Interviewer: The target is a TnsA endonuclease N-terminal domain-containing protein from Cellulomonas: MATGGYVLAESGLEHDLVRLLDRSRATAWLVAQPARLRFEIASRHPLTHVPDLVSMTVDGTATIWDCRAEELQDDDFRTKSALTKMACAVVGWHYEVFVGQPMVERLNERWLAGFRRPRLWHERQRVILLATARDGTSLGDLLDLDDGSGELISTAWHLLWTGELECNLAGALRRETAVAARSDG

The starting design is an 88-residue minibinder: GTRRYRFRRTVEDPRGRIVNVIVNVIVPPPPGGDPALPRRVKIIITIPPQPSDPGDPDVVLEVEITQELAPEVLERFERHVRRLVRAS

The two are predicted to dock like this:
Amino acid sequence: MATGGYVLAESGLEHDLVRLLDRSRATAWLVAQPARLRFEIASRHPLTHVPDLVSMTVDGTATIWDCRAEELQDDDFRTKSALTKMACAVVGWHYEVFVGQPMVERLNERWLAGFRRPRLWHERQRVILLATARDGTSLGDLLDLDDGSGELISTAWHLLWTGELECNLAGALRRETAVAARSDG
Amino acid sequence: GTRRYRFRRTVEDPRGRIVNVIVNVIVPPPPGGDPALPRRVKIIITIPPQPSDPGDPDVVLEVEITQELAPEVLERFERHVRRLVRAS
């Protein structure tokens, strides 16, 4: 059991959501299993539910998440989800159910996650990559700038992870894939 | 000591009905009096029976924040709760 990595390994679907939220520049906070709901009718069946995650945006908006593939949402889940949604509405929080991502998008984001860690060589290569992609380029032309060391290539993937470079992750990444530097506002 | 907040909200229940609920938020004192230590918060939502079923018991939904809240997170949360109290 990995306590520091517990959020990331709880389930495949939960791990996918954590990766997606972690990549988002809007996410300031991410916490697993933030709360326990206990629903008590004054008789027989206390119902308990622990939502999977809470995220909070940089502007302070809190969202409670449950992860459940649509085909696995049975009556028990729907009851707990509805109660969770009501509790969130009561305190002014958002509630969302994460059902998954399209497979290509998921695979692209997992690939980029392998490059999430900053490297010493990223700083110089960042300047070159952002300048080249300022008005848009192709992924192939961008990666062709590498001198054979792989340092520029790894930096390009890192900048796609951080969102400083943008491309359409819903499709397979090809040489023709358009890549542009993010507008600074 | 323990801080307690009480307010009312009008929300939609799981069956789509509009209900008025009573909310109590309970913030315990810091462990050992140390405000730097995290705290667990409890939220109790009481749903009275609908007018169509007046003999039904109150329904209580208890939410326990299972993660200990760091002081800065707790302050942000309590500020939000105080706004809900003022708005009720």
């Amino acid at each position: 059991m990995a306590t520091g990595g517990y959020v990331l390994a709880e389930s495949g679907l939960e791990h996918d959501l954590v990766r997606l939220l972690d990549r988002s520049r809007a996410t300031a906070w991410l916490v697993a299993q933030p709360a326990r709901l206990r629903f008590e009718i004054a008789s027989r069946h206390p119902l308990t539910h622990v939502p999977d995650l809470v995220s909070m945006t940089v502007d302070g908006t809190a969202t409670i998440w449950d992860c459940r593939a649509e085909e696995l949402q049975d009556d028990d889940f729907r009851t707990k989800s509805a109660l969770t949604k009501m509790a969130c509405a009561v305190v002014g929080w958002h509630y969302e159910v994460f059902v998954g991502q399209p497979m290509v998008e998921r695979l692209n984001e997992r690939w980029l996650a392998g490059f999430r860690r900053p490297r010493l060589w990223h700083e110089r290569q960042r300047v070159i990559l952002l300048a080249t992609a300022r008005d848009g380029t192709s992924l192939g032309d961008l990666l062709d700038l590498d001198d054979g060391s792989g340092e520029l290539i790894s930096t390009a993937w890192h900048l796609l992870w951080t969102g400083e470079l943008e491309c359409n992750l819903a499709g397979a990444l090809r040489r023709e894939t358009a890549v542009a530097a993010r507008s600074d506002g | 000591g323990t801080r307690r907040y009480r307010f009312r909200r009008t929300v939609e229940d799981p069956r789509g009905r509009i209900v008025n609920v009573i909310v109590n938020v309970i913030v315990p004192p810091p462990p050992g009096g140390d405000p730097a230590l995290p705290r667990r918060v409890k939220i109790i939502i009481t749903i009275p029976p609908q007018p169509s079923d007046p003999g039904d018991p109150d329904v209580v939904l208890e939410v326990e924040i299972t993660q200990e809240l760091a002081p800065e997170v707790l302050e942000r949360f309590e500020r939000h709760v105080r706004r809900l109290v003022r708005a009720s």

Where do they meet?

Designer: The binder's fourth strand pairs with the target strand around Arg36 and Arg38. Its sheet covers the target helix bearing Met86, Ala87, Val90 and Val91, while its helix reaches target Trp29, Met56 and Trp93. All structures and binding outcomes here are predictions, untested by experiment.

Interviewer: We compare each variant with the incumbent, the best binder so far. What about the mutation Phe7→Trp?

Designer: Phe7, in the first strand, only grazes target Val90. The variant is expected to be a comparable binder. Tryptophan also just brushes that valine, so its extra bulk apparently goes unused.

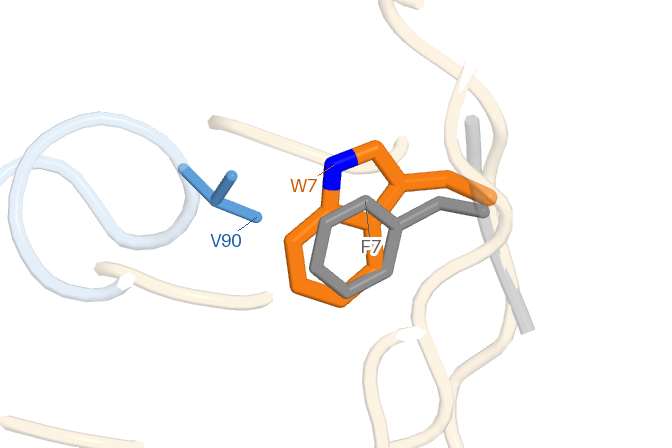
Phe7→Trp beside target Val90, with the old side chain gray, the new one orange and target residues blue. In every panel, a dashed line is a polar contact in that particular model; the description keeps to bonds found in a majority of the models.

Interviewer: And Leu84→Tyr?

Designer: Leu84, in the binder's helix, rests against target Val91. Predicted binding stays about level. Tyrosine keeps that contact, suggesting that either side chain can cover the valine.

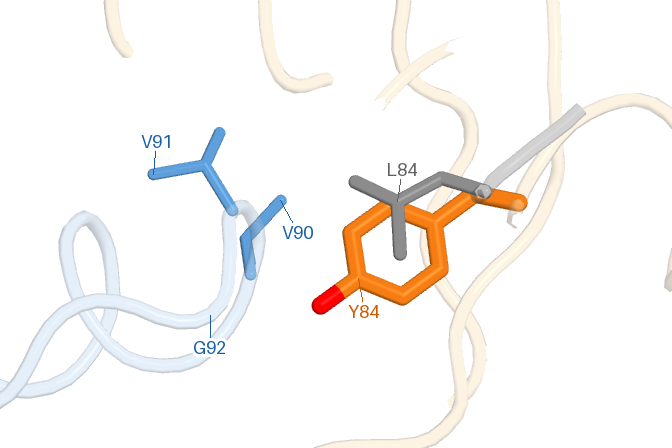
Leu84→Tyr near target Val90, Val91 and Gly92.

Interviewer: What does Phe77→Val do?

Designer: This helix phenylalanine lies against target Trp93. The variant is expected to be a weaker binder. Valine loses the tryptophan and scarcely reaches target Met56, probably because it is too short to replace an aromatic ring.

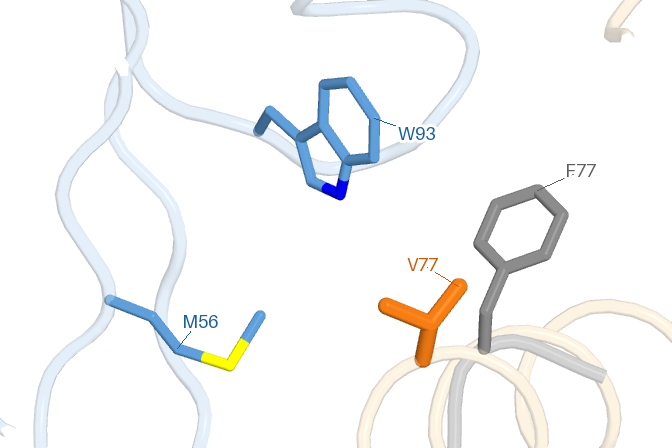
Phe77→Val with target Met56 and Trp93.

Interviewer: How about Ile45→Trp?

Designer: Ile45, in the third strand, sits against target Ala87 and Val90. A much weaker binder is expected. No reliable bound arrangement emerges, so I can only infer that tryptophan is too large to fit between the sheet and the target helix.

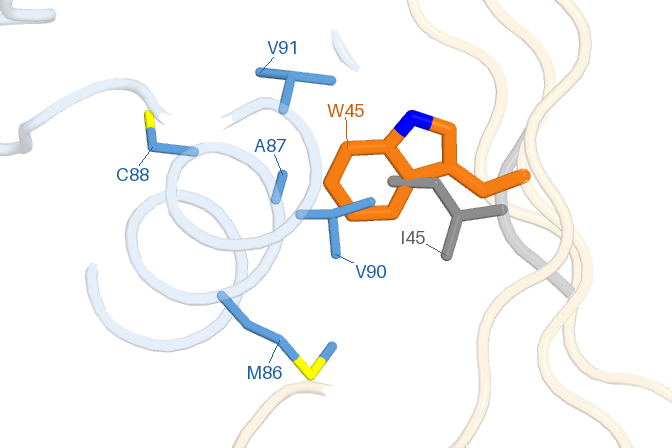
Ile45→Trp near target Met86, Ala87, Val90 and Val91.

Interviewer: Val23→Leu together with Glu64→Arg?

Designer: Val23, in the second strand, touches target Val90. Glu64, in the fourth, makes a backbone hydrogen bond and a salt bridge with target Arg36. This variant is expected to be a far weaker binder, and its placement is uncertain. Repulsion between arginines or crowding by leucine could be responsible, but the pair cannot separate them.

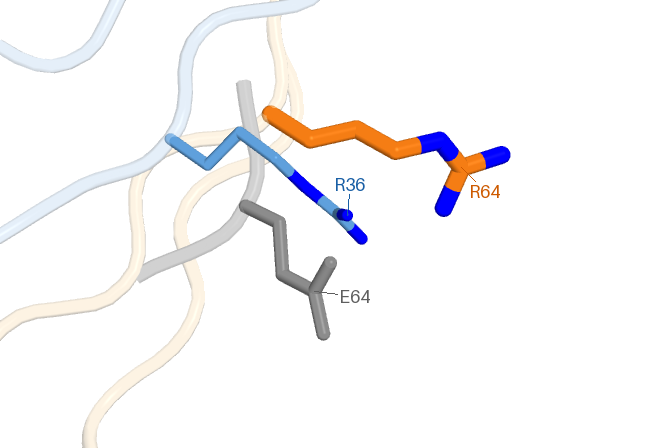
Glu64→Arg beside target Arg36.

Interviewer: What about Leu61→Arg with Val73→Pro?

Designer: Leu61, in the fourth strand, nestles among target Leu37, Phe39 and Ala87. Val73, in the helix, touches target Trp29. The variant is expected to be a much stronger binder, and it becomes the incumbent with both mutations.

Pro73 keeps the tryptophan contact, while Arg61 pairs its backbone with target Glu40 and touches target Ala42. Binder Val59 and Glu62 gain backbone bonds to target Ala42 and Glu40, respectively, and binder Ile43 reaches target Trp93. The paired strands seem to slide into a new register that may fit better, though neither mutation is tested alone.

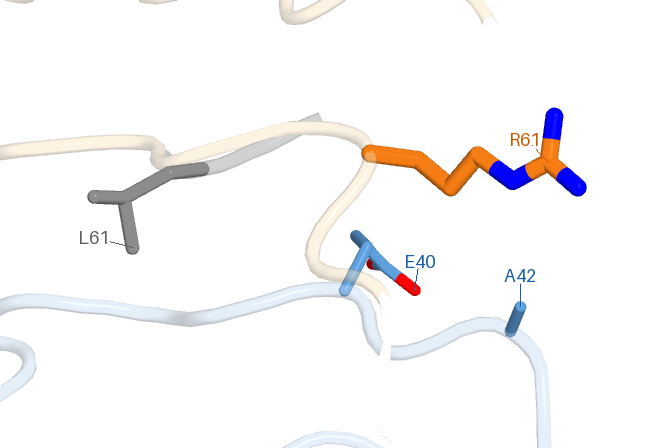
Leu61→Arg with target Glu40 and Ala42, the old binder laid onto the new pose.

Interviewer: From there, Pro73→Ala?

Designer: Pro73 leans on target Trp29. The variant is expected to be about as strong a binder as the incumbent. Alanine makes no steady contact, which suggests that proline itself is dispensable.

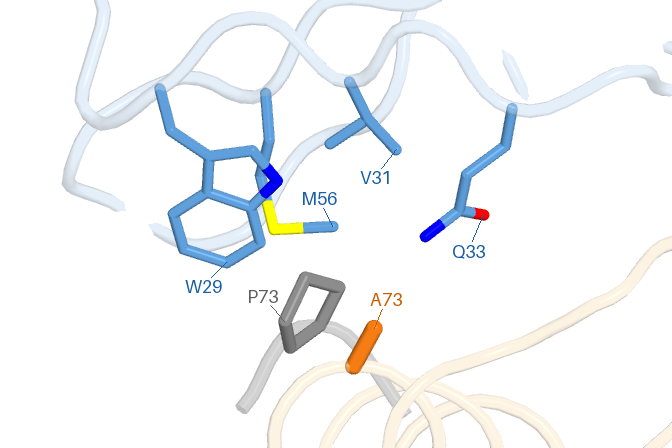
Pro73→Ala near target Trp29, Val31, Gln33 and Met56.

Interviewer: And Arg9→Leu?

Designer: Arg9, in the first strand, lies against target Val90 and hydrogen-bonds to its backbone. Here a weaker binder is expected. Leucine preserves the packing, but its side chain cannot donate a hydrogen bond, a loss that probably outweighs the contacts gained elsewhere.

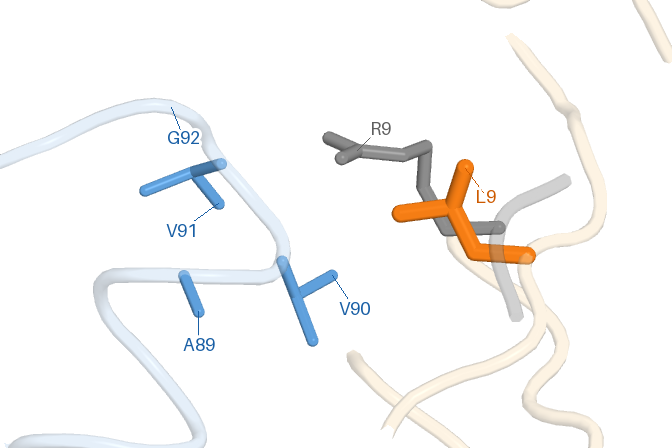
Arg9→Leu beside target Ala89, Val90, Val91 and Gly92.

Interviewer: What happens with Ala70→Leu?

Designer: This loop alanine just skims target Gln33. Expected binding is essentially unchanged. Leucine finds no lasting partner, perhaps because it sits at the rim of the interface.

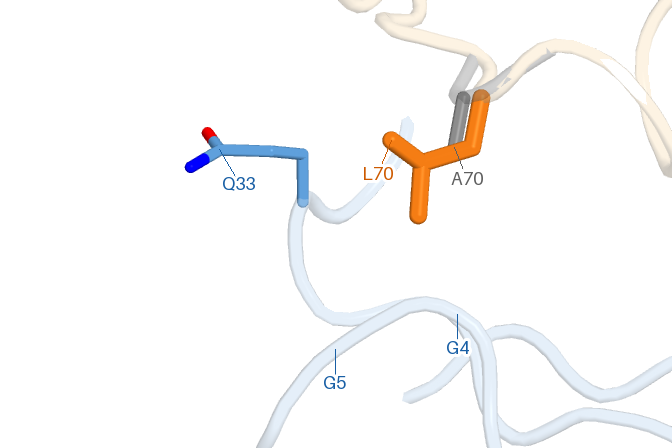
Ala70→Leu near target Gly4, Gly5 and Gln33.

Interviewer: Glu68→Leu plus Leu84→Glu?

Designer: Glu68, in the fourth strand, touches target Gln33, and Leu84 covers target Val91. The result is expected to be a similar binder. Leu68 keeps its neighbor, Glu84 loses contact, and binder Arg9 gains a bond to the backbone of target Ala89. Position 84 looks tolerant, although the effects could cancel.

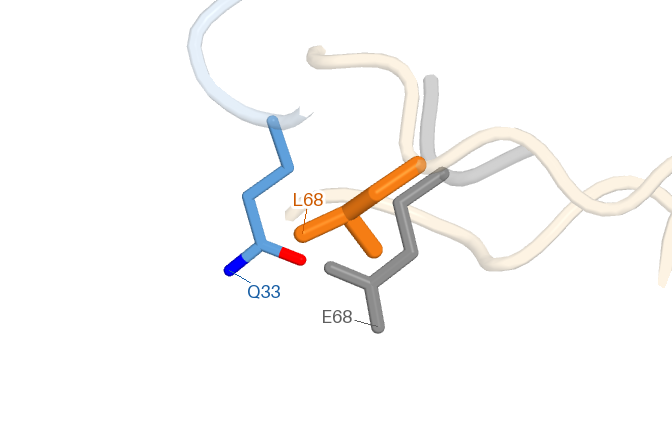
Glu68→Leu beside target Gln33.

Interviewer: How do Val63→Leu and Ile65→Glu fare?

Designer: Both lie in the fourth strand, Val63 against target Phe39 and Ile65 against target Leu37 and Trp93. The variant is expected to be a far weaker binder. Leu63 keeps its contact and adds target Ala87, but Glu65 retains only target Leu37, and binder Ile43 also loses the tryptophan. Burying a charge in this hydrophobic patch is a likely cause, though the larger leucine may contribute.

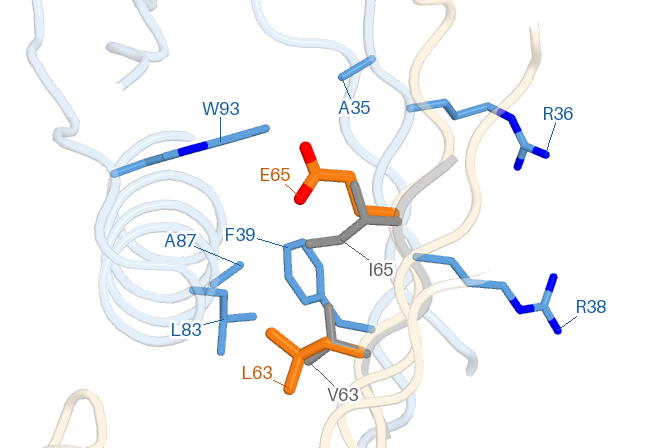
Val63→Leu and Ile65→Glu among target residues including Phe39, Ala87 and Trp93.

Interviewer: And Pro57→Tyr with Pro73→Tyr?

Designer: Pro57, in a loop, hydrogen-bonds through its backbone to target Ser43, while Pro73 meets target Trp29. Neither a stronger nor a weaker binder is expected. Tyr57 hardly reaches the serine, whereas Tyr73 touches target Trp29 and Val31, so a loss may offset a gain.

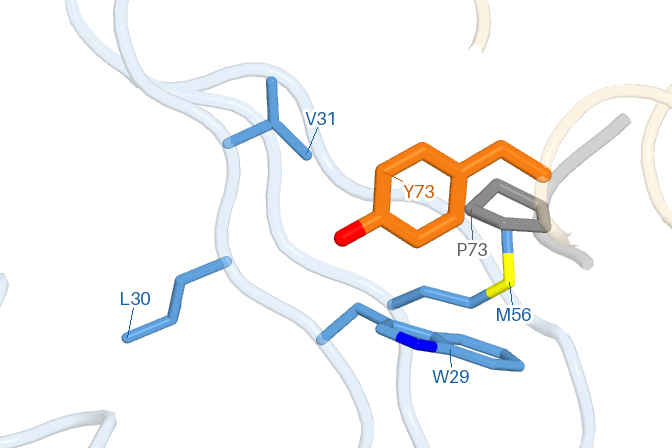
Pro73→Tyr near target Trp29, Leu30, Val31 and Met56.

Interviewer: What about Arg76→Lys with His80→Asp?

Designer: From the helix, Arg76 bonds to the backbone of target Val58. His80 bonds to that of target Val91 and touches target Gly92. Predicted binding holds about steady. Asp80 has no stable contact, but Lys76 touches target Gly60 and bonds to its backbone, possibly compensating.

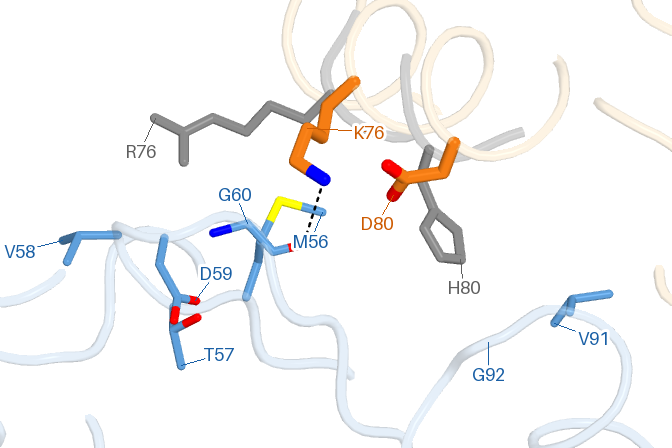
Arg76→Lys and His80→Asp near target Val58, Gly60, Val91 and Gly92.

Interviewer: Glu68→Arg?

Designer: Glu68 rests on target Gln33. This variant is expected to be a roughly equivalent binder. Arg68 instead pairs with target Pro34 through their backbones, so charge seems to matter little here.

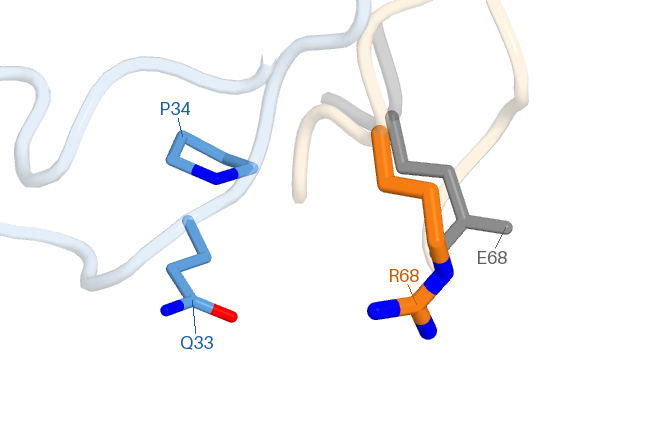
Glu68→Arg with target Gln33 and Pro34.

Interviewer: What does Pro73→Ile give?

Designer: It replaces the proline on target Trp29, and a binder of similar strength is expected. Isoleucine touches target Trp29 and Met56. Since alanine and tyrosine fare about equally, packing here appears to count for little.

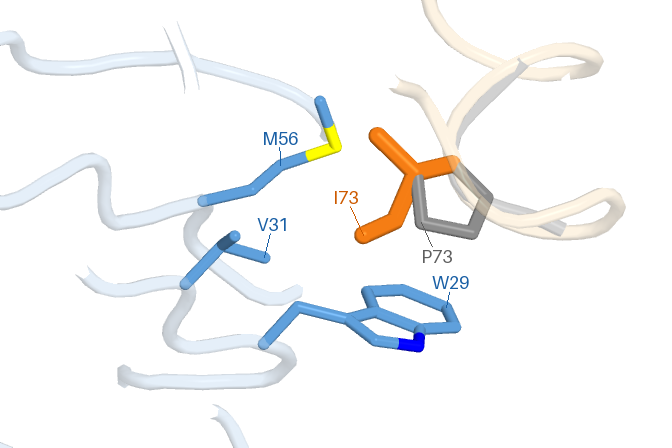
Pro73→Ile near target Trp29, Val31 and Met56.

Interviewer: And Arg76→Ala?

Designer: Arg76 hydrogen-bonds to the backbone of target Val58. The variant is expected to be a stronger binder and becomes the incumbent. Ala76 sits against target Trp29, binder Arg79 takes over the hydrogen bond, and binder His80 gains contact with target Gly60. A side chain smaller than arginine or lysine may let the helix settle more snugly.

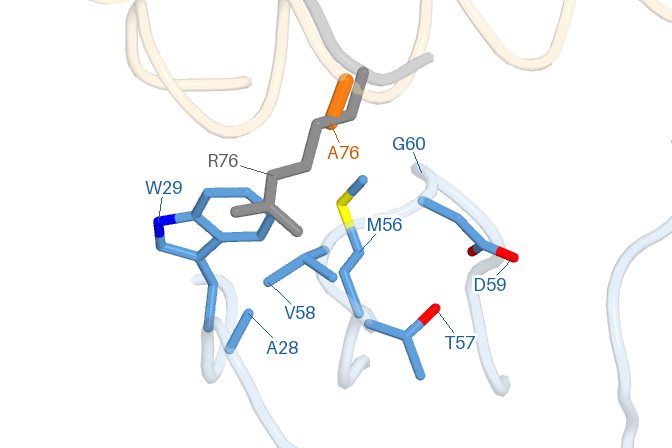
Arg76→Ala near target Trp29, Met56, Val58 and Gly60.

Interviewer: Which design comes out best overall?

Designer: The one carrying Leu61→Arg, Val73→Pro and Arg76→Ala, expected to be a much stronger binder than the start: GTRRYRFRRTVEDPRGRIVNVIVNVIVPPPPGGDPALPRRVKIIITIPPQPSDPGDPDVVREVEITQELAPEPLEAFERHVRRLVRAS

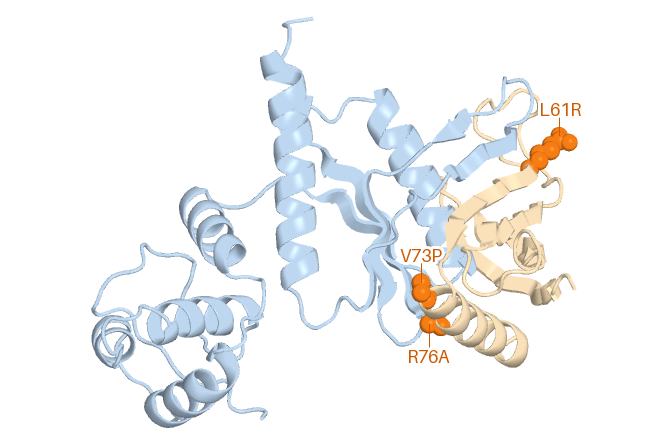
The final complex, with the target pale blue, the binder pale orange and side chains that differ from the start as orange spheres.

Interviewer: What does this target want from a binder?

Designer: The predictions favor backbone pairing from binder positions 59 to 66 along target Ala42 to Arg36, in the register seen with Arg61 and Pro73. They favor hydrophobic side chains nearby: binder Val63 on target Phe39, binder Ile45 on target Ala87 and Val90, and binder Ile43, Ile65 and aromatic Phe77 around target Trp93. Binder position 9 does best with a hydrogen-bond donor such as arginine, and 76 with a small residue, while 68, 70, 73 and 84 appear tolerant.

They disfavor great bulk at 45, shrinking 77 and removing the donor at 9. On the less certain evidence of paired mutations, also avoid glutamate at 65 with leucine at 63 and, in the starting register, arginine at 64 with leucine at 23.